The target is a Rap1a immunity protein domain-containing protein from Sphingomonadales, possibly just one domain of it. The site is mostly helical, with leucines and alanines bordered by lysines, and the binder is an antibody Fv. Every structure and binding outcome here is computed, with nothing measured.

Target sequence: MRFVFIGSVLLATTAPAAAAPGDMDVQTFLAKAEKLEKKGALALLSSDLKVLKREAEGAAKTYRTRIVADQEAGRQPHSCPPKGKQAMTSDELLGHLRSYPAAKRPSVSMKTAFADLMQKRFPCS

Starting design: VH: QITLKESGPTLVKPTQTLTLTCTVSGFSLTESAVNWIRQPPGKALEWLGVISYNGEKIYNAAFMSRLTITKDNSKNQVVLTMNNMDPVDTATYYCARLKFVELFKYKMYWGQGTLVTVSS VL: DIQMTQSPSSLSASVGDRVTITCKASQDVSGFLAWYQQKPGKAPKLLIYDATSRDTGVPDRFSGSGYGTDFTFTISSLQPEDIATYFCQQLHSAPFTFGQGTKLEIK

Modelled complex:
């Protein structure tokens, strides 16, 4: 019996993990967000509004966890945001997402995009 | 300045039809939804329904059989019509704008309200 | 329909006290929740939107917290002008229902 073949095949055939908040790609996020902006107040009834809010909050939470962990370990954090709660507008987020070339958007996650935005907005000196 | 102002009769007899007009300024009805909400004296607020930017409507099922909401975008007016009024329909009636302030956040902006009394 | 249940229905407190009002939704409303202050004969005044965001001009003593089904509204140090009825409203799904209100009085 070859352990290598059986182990490799079993790992490759596991069911896909469910997507976590913040794993949505920038292309899908932008497509849904732009559709909602056109709908205005009817967006209140859209499941997409709830999904997009969860995605953005998930990306932000993941990033805060990363920054805190680096600070507690004595590492220089990925970015240096001011202490306290920092507001971010929809326009600022969506503008950043649109700055990715269209061909790249399907391969960039919201987690990655949020981290890129935080580094751009709050670089460490 | 965003404003909403309710106008119409303050006294209605039982079985009559109530018609209230919400006149808006500082925004376009092609950009926002307008809600109608009422509050019986000393009681909780009750959401009645909404008309969207494109004229689509959603009514509270409890009032759906008696309730019509319409609008005229060019006159900046939203109109509530409620049939077969009863003394239990005595309330202050509000129109209110629901607006996105951020993609994931929105607020309701309220008119002053108008008291409608239903009695013989 | 999503029912909003407030506790307590009435409350009496002294100036300077911390006041806490809760609102429970019968279904998940995520963060789509607003808190209002209403004084007699007046329209509701928005204090908190999106569960935690203070509206423009609302004093720092007013705050909101929660997500999903359990929400809390807090006045950190009660002032005489805070005598009012307070309501929550969910904005997740139509009909956009309200809590029954909490009447706040000063001792």
């Amino acid at each position: 019996m070859r352990f290598v073949f059986i182990g490799s095949v079993l790992l490759a055939t596991t069911a896909p993990a469910a997507a976590a908040p913040g794993d949505m790609d920038v292309q899908t996020f932008l497509a849904k967000a732009e559709k909602l902006e056109k709908k205005g107040a009817l967006a209140l009834l859209s499941s997409d509004l709830k999904v997009l809010k969860r995605e953005a909050e998930g990306a932000a939470k993941t990033y805060r966890t990363r920054i805190v962990a680096d600070q507690e370990a004595g590492r220089q954090p990925h970015s240096c945001p001011p202490k306290g709660k920092q507001a971010m507008t929809s326009d600022e987020l969506l503008g950043h997402l649109r700055s990715y070339p269209a061909a790249k958007r399907p391969s960039v996650s919201m987690k990655t995009a949020f981290a890129d935005l935080m580094q751009k907005r709050f670089p460490c000196s | 300045q965003i404003t909403l102002k309710e106008s119409g009769p303050t006294l209605v007899k039982p079985t009559q039809t109530l018609t209230l007009t919400c006149t808006v300024s500082g925004f376009s009805l092609t950009e926002s939804a307008v809600n109608w909400i009422r509050q019986p004296p000393g009681k909780a607020l009750e959401w009645l329904g909404v008309i969207s930017y494109n004229g689509e409507k959603i009514y509270n099922a409890a009032f759906m059989s008696r309730l019509t909401i319409t609008k005229d975008n060019s006159k900046n007016q939203v109109v509530l019509t409620m049939n077969n009024m009863d003394p239990v329909d005595t309330a202050t009636y509000y129109c209110a704008r629901l607006k996105f302030v951020e993609l994931f956040k929105y607020k309701m902006y309220w008119g002053q309200g108008t008291l409608v009394t239903v009695s013989s | 329909d999503i029912q909003m249940t407030q506790s307590p229905s009435s409350l009496s407190a002294s100036v300077g006290d911390r006041v806490t009002i809760t609102c429970k939704a019968s279904q998940d409303v995520s963060g789509f929740l607003a808190w209002y202050q209403q004084k007699p004969g007046k329209a509701p005044k928005l204090l908190i939107y999106d569960a935690t965001s203070r509206d423009t001009g609302v004093p720092d003593r007013f705050s909101g917290s929660g997500y999903g089904t359990d929400f809390t509204f807090t006045i950190s140090s009660l002032q005489p002008e805070d005598i009012a009825t307070y309501f929550c409203q969910q904005l997740h799904s139509a009909p956009f229902t309200f809590g029954q209100g909490t009447k706040l009085e000063i001792k």

Numbering runs sequentially along each chain, rather than by an antibody scheme. Binder residues are marked heavy or light, and all others belong to the target. Each round builds on, and is compared with, the best design so far.

Q: Heavy N54 grazes target L42, while heavy F104 nestles among F29, L49, L52, K53 and A56. Weaker or stronger: the binder with heavy N54M and heavy F104V?

A: Weaker, by prediction, with no reliable pose. Valine may be too short for that hydrophobic patch, though either substitution could be responsible.

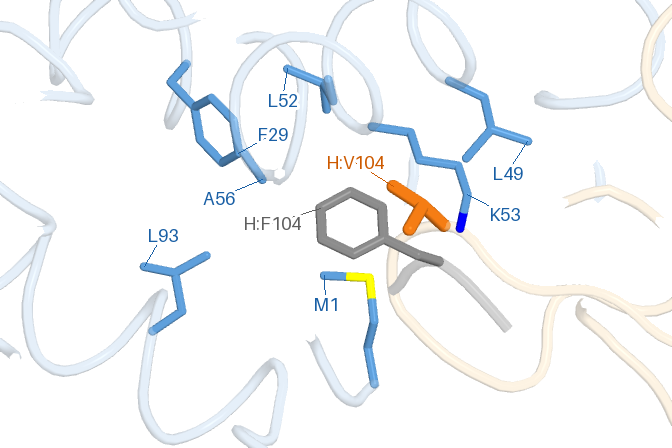
Heavy F104V, with the old side chain gray, the new one orange, and target residues including F29, L49, L52 and K53 blue. Here and below, any dashes link polar atoms that lie close in one sampled model; the text follows the consensus of the predictions, so the two can differ.

Q: Light F32 rests against target L49, K50 and K53. Does light F32Y gain or lose affinity?

A: It loses predicted affinity, and its placement becomes uncertain. The added hydroxyl may be awkward to bury there.

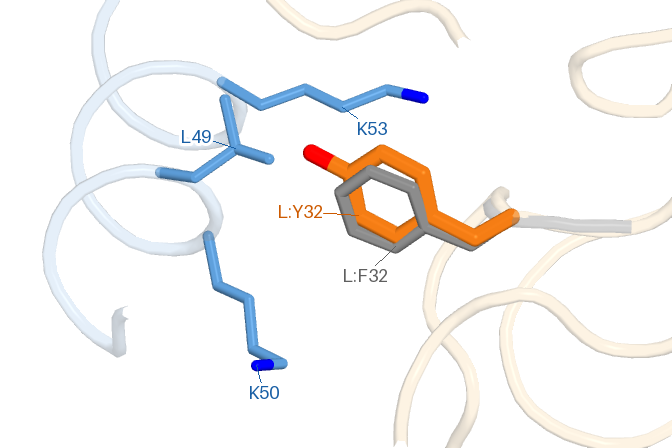
Light F32Y, superposed, with target L49, K50 and K53.

Q: Light D50 forms a salt bridge with target K53. Is light D50Y beneficial, detrimental or neutral?

A: Detrimental in the model, which finds no convincing complex. Losing the charge that pairs with the lysine is the likely cost.

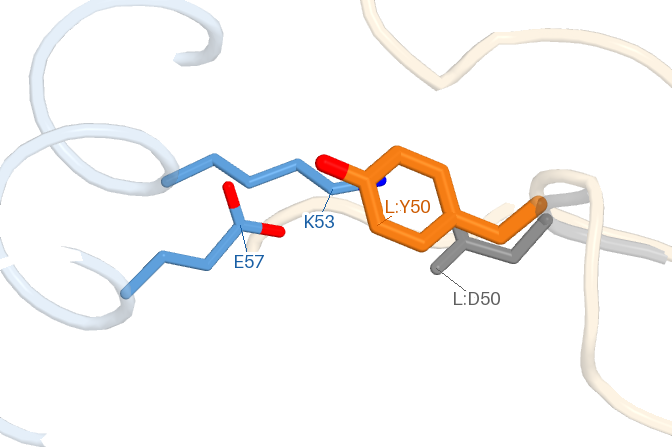
Light D50Y, superposed, with target K53 and E57.

Q: Heavy Y106 lies on target L44 and L49. Would heavy Y106F bind better or worse than the best design so far?

A: Worse, as computed, and without a dependable pose. The contacts do not explain this, since phenylalanine should also suit leucines.

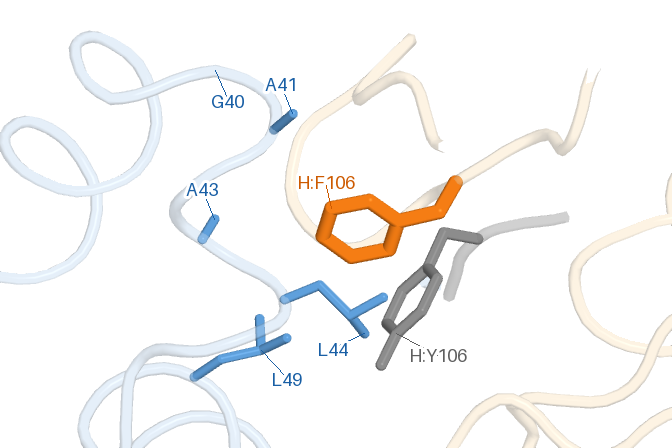
Heavy Y106F with target A41, L44 and L49.

Q: Light F32 meets target L49, K50 and K53, and light H92 also touches K50. Is light F32L with light H92Q worth pursuing for binding?

A: No, it is expected to bind worse, and its contacts are uncertain. Flat rings may support the lysines' long stems better, but neither substitution is tried alone.

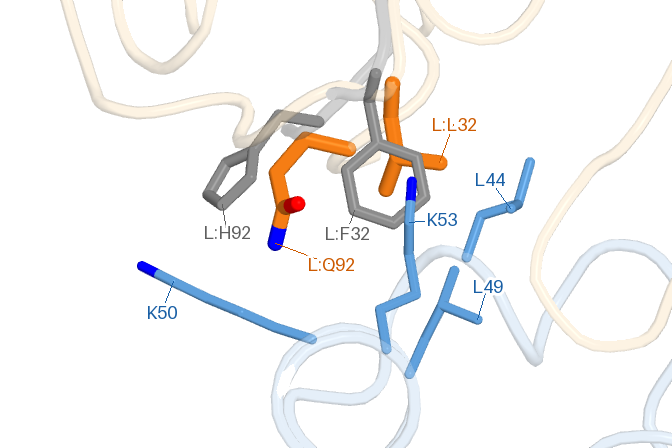
Light F32L and light H92Q with target L44, L49, K50 and K53.

Q: Heavy F100, in CDR-H3, only brushes target G40 and L49. Is binding lost with heavy F100Q?

A: No, predicted binding rises greatly, and this becomes the best design so far. The glutamine sits against G40 and hydrogen-bonds to its backbone. Heavy L98 and heavy Y106 pick up A41 and light S30 reaches K53, while light F32 lets go of K50. The exposed backbone of this target loop probably suits an amide better than a bulky ring, letting neighboring residues settle closer.

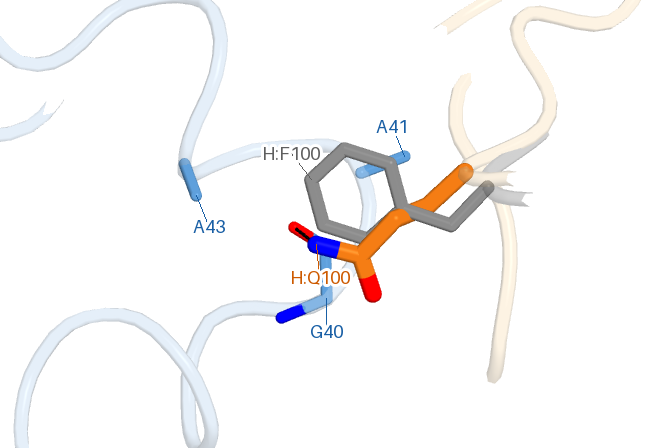
Heavy F100Q, superposed, with target G40, A41 and A43.

Q: Heavy L103 now tucks against target A33, L36 and L49. Weaker or stronger: the binder with heavy L103Y?

A: Far weaker in the prediction, with no trustworthy pose. Tyrosine is probably too large and polar for this aliphatic niche.

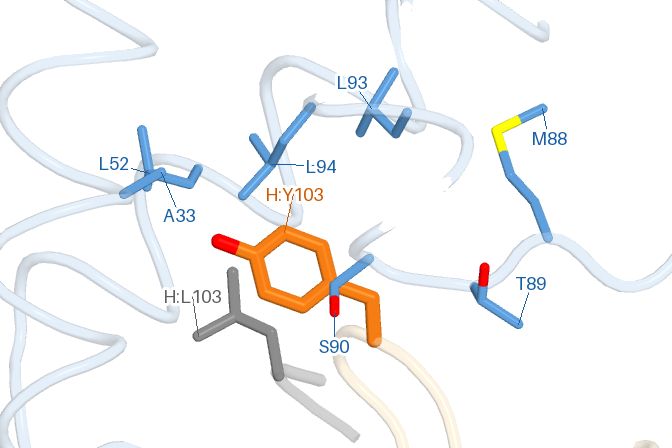
Heavy L103Y with target A33, L52, S90 and L94.

Q: Heavy E102 hydrogen-bonds to target S90 and the M1 backbone, while heavy Y106 covers A41, L44 and L49. Does heavy E102Y with heavy Y106T gain or lose affinity?

A: It loses a great deal of computed affinity, and no clear complex emerges. Lost hydrogen bonds, poorer cover of the leucines by threonine, or both could be responsible.

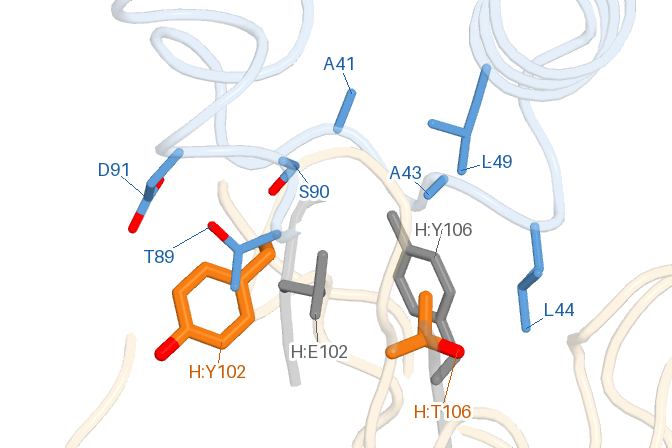
Heavy E102Y and heavy Y106T with target L44, L49, T89 and S90.

Q: Heavy S52 touches target L42, and heavy K105 lies against M1, near the similarly charged R2. Which label fits heavy S52R with heavy K105W: beneficial, detrimental or neutral?

A: Strongly detrimental, as modelled, with the pose in doubt. Added bulk at either position may outweigh any relief from charge repulsion.

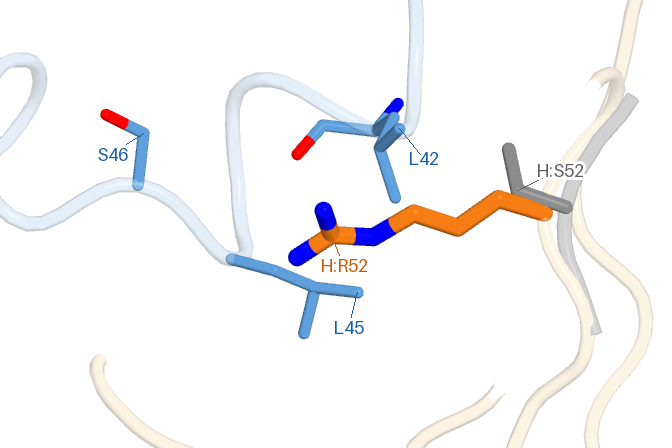
Heavy S52R, superposed, with target L42, L45 and S46.

Q: Heavy S52 contacts target L42, and heavy Y106 spans A41, L44 and L49. Would heavy S52G with heavy Y106N bind better or worse?

A: Far worse, by prediction, and the binder cannot be placed reliably. Both side chains shrink, which plausibly leaves the hydrophobic surface poorly covered.

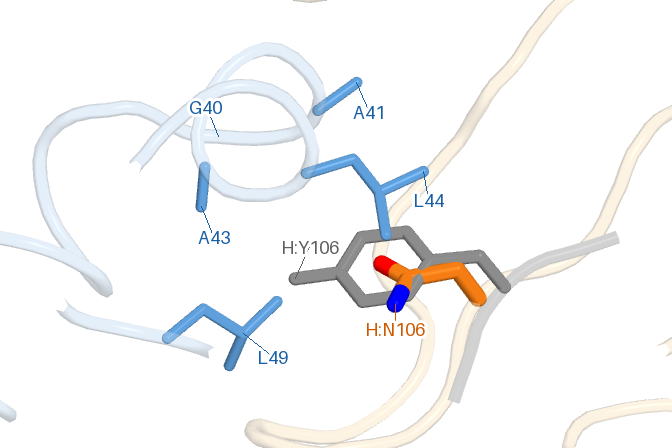
Heavy Y106N with target A41, L44 and L49.

Q: Heavy L98 leans on target A41 and L44, and heavy F104 on M1, L49, L52, K53 and S90. Is heavy L98Y with heavy F104S worth pursuing?

A: No, it is predicted to bind far worse, with no settled pose. Tyrosine may crowd the first position, or serine may leave a gap at the second.

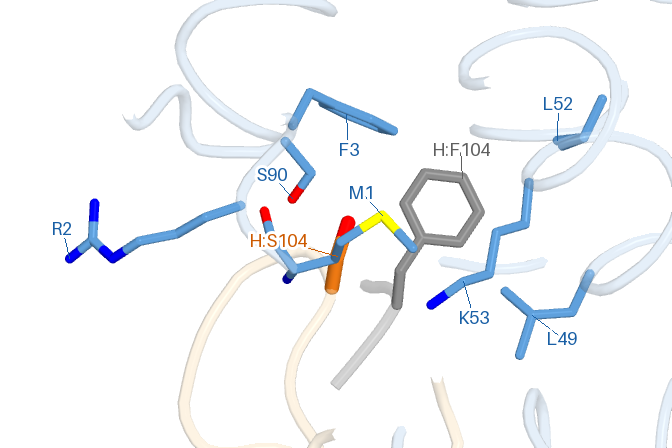
Heavy F104S, superposed, with target L49, L52, K53 and S90.

Q: Heavy Y53 lies along target K39 and hydrogen-bonds to the K38 backbone, while heavy E102 bonds to M1 and S90. Is binding lost with heavy Y53W and heavy E102W?

A: Yes, modelled binding declines sharply, leaving no credible interface. The bulky tryptophans probably cannot reproduce those hydrogen bonds, though their separate effects are unknown.

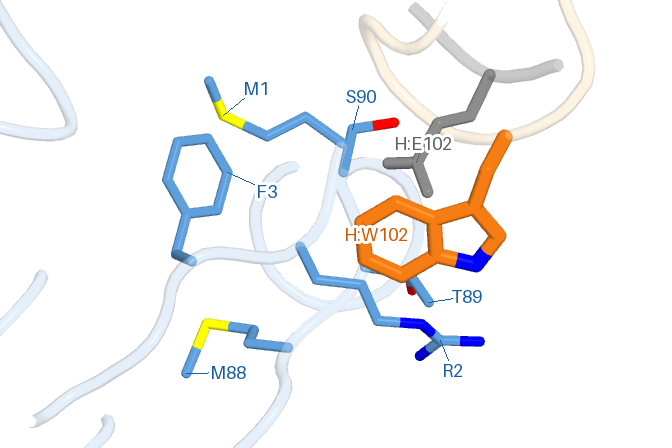
Heavy E102W, superposed, with target M1, T89 and S90.

Q: Heavy V50, in CDR-H2, has no consistent target contact, while heavy Y106 covers A41, L44 and L49. Weaker or stronger: the binder with heavy V50M and heavy Y106F?

A: Stronger, as computed, and both substitutions carry forward. The phenylalanine keeps the same partners, and the methionine just reaches L42 and L45. Light F32 regains K50, but heavy E102 loses a hydrogen bond to S90, heavy L103 leaves L49 and light S30 leaves K53. Because heavy Y106F alone does worse in the starting design, the methionine may supply the gain, or heavy Q100 may change what fits nearby.

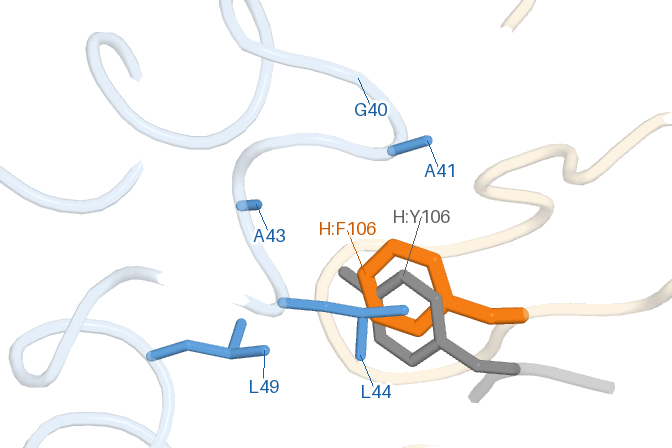
Heavy Y106F with target G40, A41, A43, L44 and L49.

Q: Heavy F104 presses on target L49, L52 and K53. Does heavy F104L gain or lose affinity?

A: It loses predicted affinity by a wide margin. Leucine keeps those partners and adds a backbone hydrogen bond to K53. Elsewhere, contacts form with S90 and A43, while heavy L98 loses A41 and light Y67 loses its hydrogen bond to E57. These mixed changes hardly explain the drop, but the ring may fill the space better.

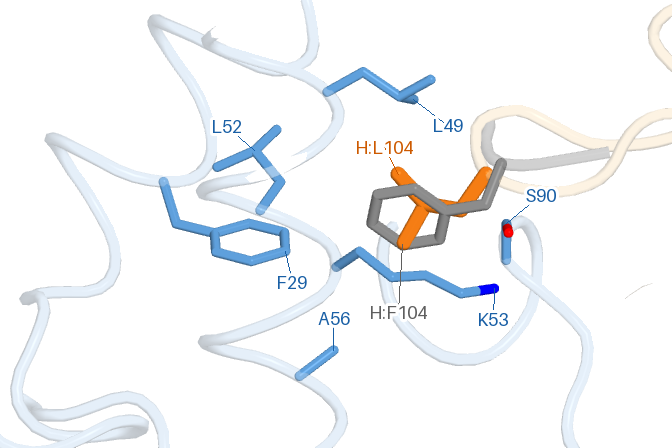
Heavy F104L with target F29, L49, L52 and K53.

Q: In CDR-L1, light G31 skims target K53, and light L33 makes no lasting target contact. Is light G31T with light L33F beneficial, detrimental or neutral?

A: Beneficial in the prediction, and both are kept. The threonine rests on K53 and hydrogen-bonds to it, and heavy F106 gains A43. The new bond is a plausible cause, although light F33, still away from the target, could help shape the loop.

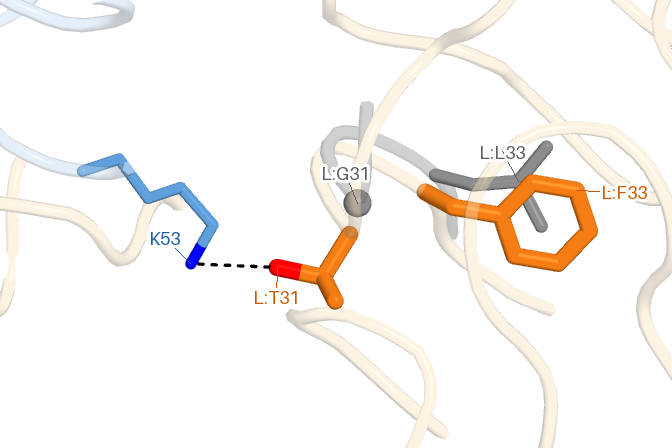
Light G31T and light L33F with target K53.

Q: Heavy E102 now touches target T89 and hydrogen-bonds to S90, while light H92 holds K50 through packing and a backbone hydrogen bond. Would heavy E102R with light H92Y bind better or worse?

A: Neither, as predicted binding is about the same, and the pair is not kept. Tyrosine preserves the K50 contacts, and arginine trades T89 and S90 for a salt bridge with D91. Heavy L103 exchanges its S90 bond for contact with L94, and heavy Q100 recovers its G40 hydrogen bond, absent from the best design so far. Gains and losses may simply cancel.

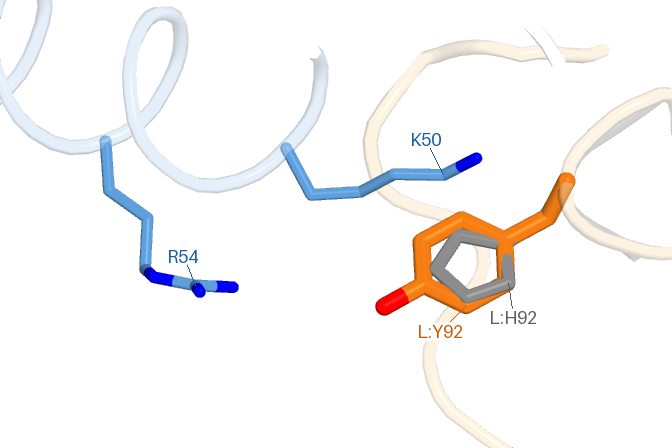
Light H92Y with target K50 and R54.

Q: Heavy A33, in CDR-H1, scarcely reaches target A41, and light T31 hydrogen-bonds to K53. Is heavy A33M with light T31E worth pursuing?

A: No, computed binding is far worse. The methionine meets A41 and L42, and the glutamate forms a salt bridge with K53 but sits near the negative E57. Heavy L98 loses L44, while heavy F104 and heavy K105 pick up the target's N-terminus. Charge repulsion or crowding by methionine could outweigh the added contacts.

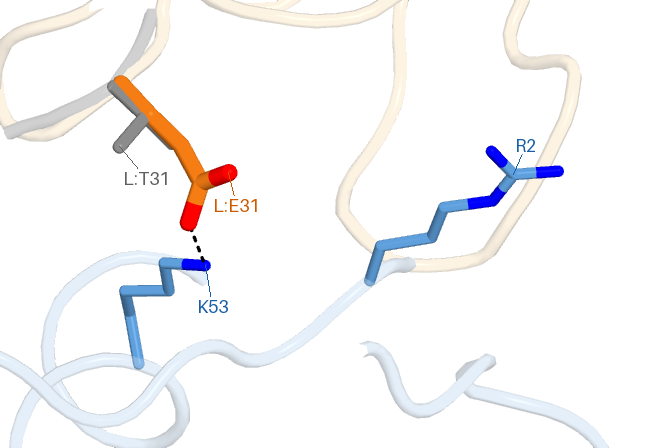
Light T31E, superposed, with target R2 and K53.

The best design overall carries heavy V50M, heavy F100Q, heavy Y106F, light G31T and light L33F. It has a confidently modelled interface and is predicted to bind far better than the start.

Final design: VH: QITLKESGPTLVKPTQTLTLTCTVSGFSLTESAVNWIRQPPGKALEWLGMISYNGEKIYNAAFMSRLTITKDNSKNQVVLTMNNMDPVDTATYYCARLKQVELFKFKMYWGQGTLVTVSS VL: DIQMTQSPSSLSASVGDRVTITCKASQDVSTFFAWYQQKPGKAPKLLIYDATSRDTGVPDRFSGSGYGTDFTFTISSLQPEDIATYFCQQLHSAPFTFGQGTKLEIK

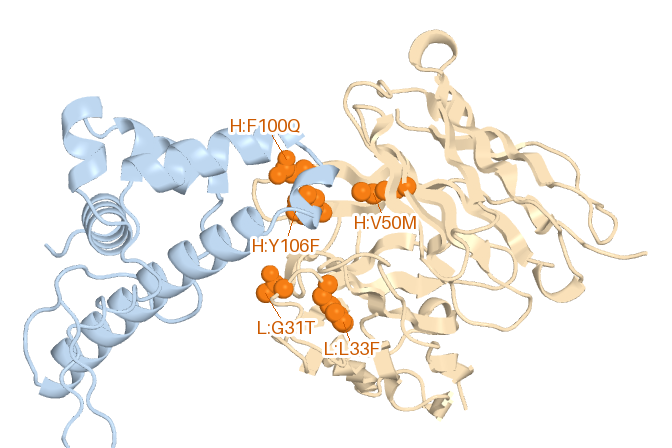
The whole final complex, with the target pale blue, the binder pale orange and side chains that differ from the start as orange spheres.

The predictions favor a closely fitted hydrophobic center: heavy L98 and an aromatic ring at heavy 106 over target A41 and L44, heavy L103 against A33 and L36, and heavy F104 on L49 and L52. Beside the G40 loop they prefer glutamine to phenylalanine at heavy 100, the clearest gain from a single substitution.

Around that center, they favor a small heavy S52 by target L42, heavy Y53 along K39, and light F32 and a ring at light 92 against K50. Target K53 appears best served by an acidic light D50 and a neutral, polar light T31. Heavy 102 seems able to use glutamate or, alongside light H92Y, arginine, each finding a polar partner.

The models argue against shrinking heavy F104 or putting tyrosine at heavy 103, light 32 or light 50. Paired substitutions also caution, less certainly, against small polar residues at heavy 106, aromatics at heavy 102 and a negative charge at light 31, near target E57.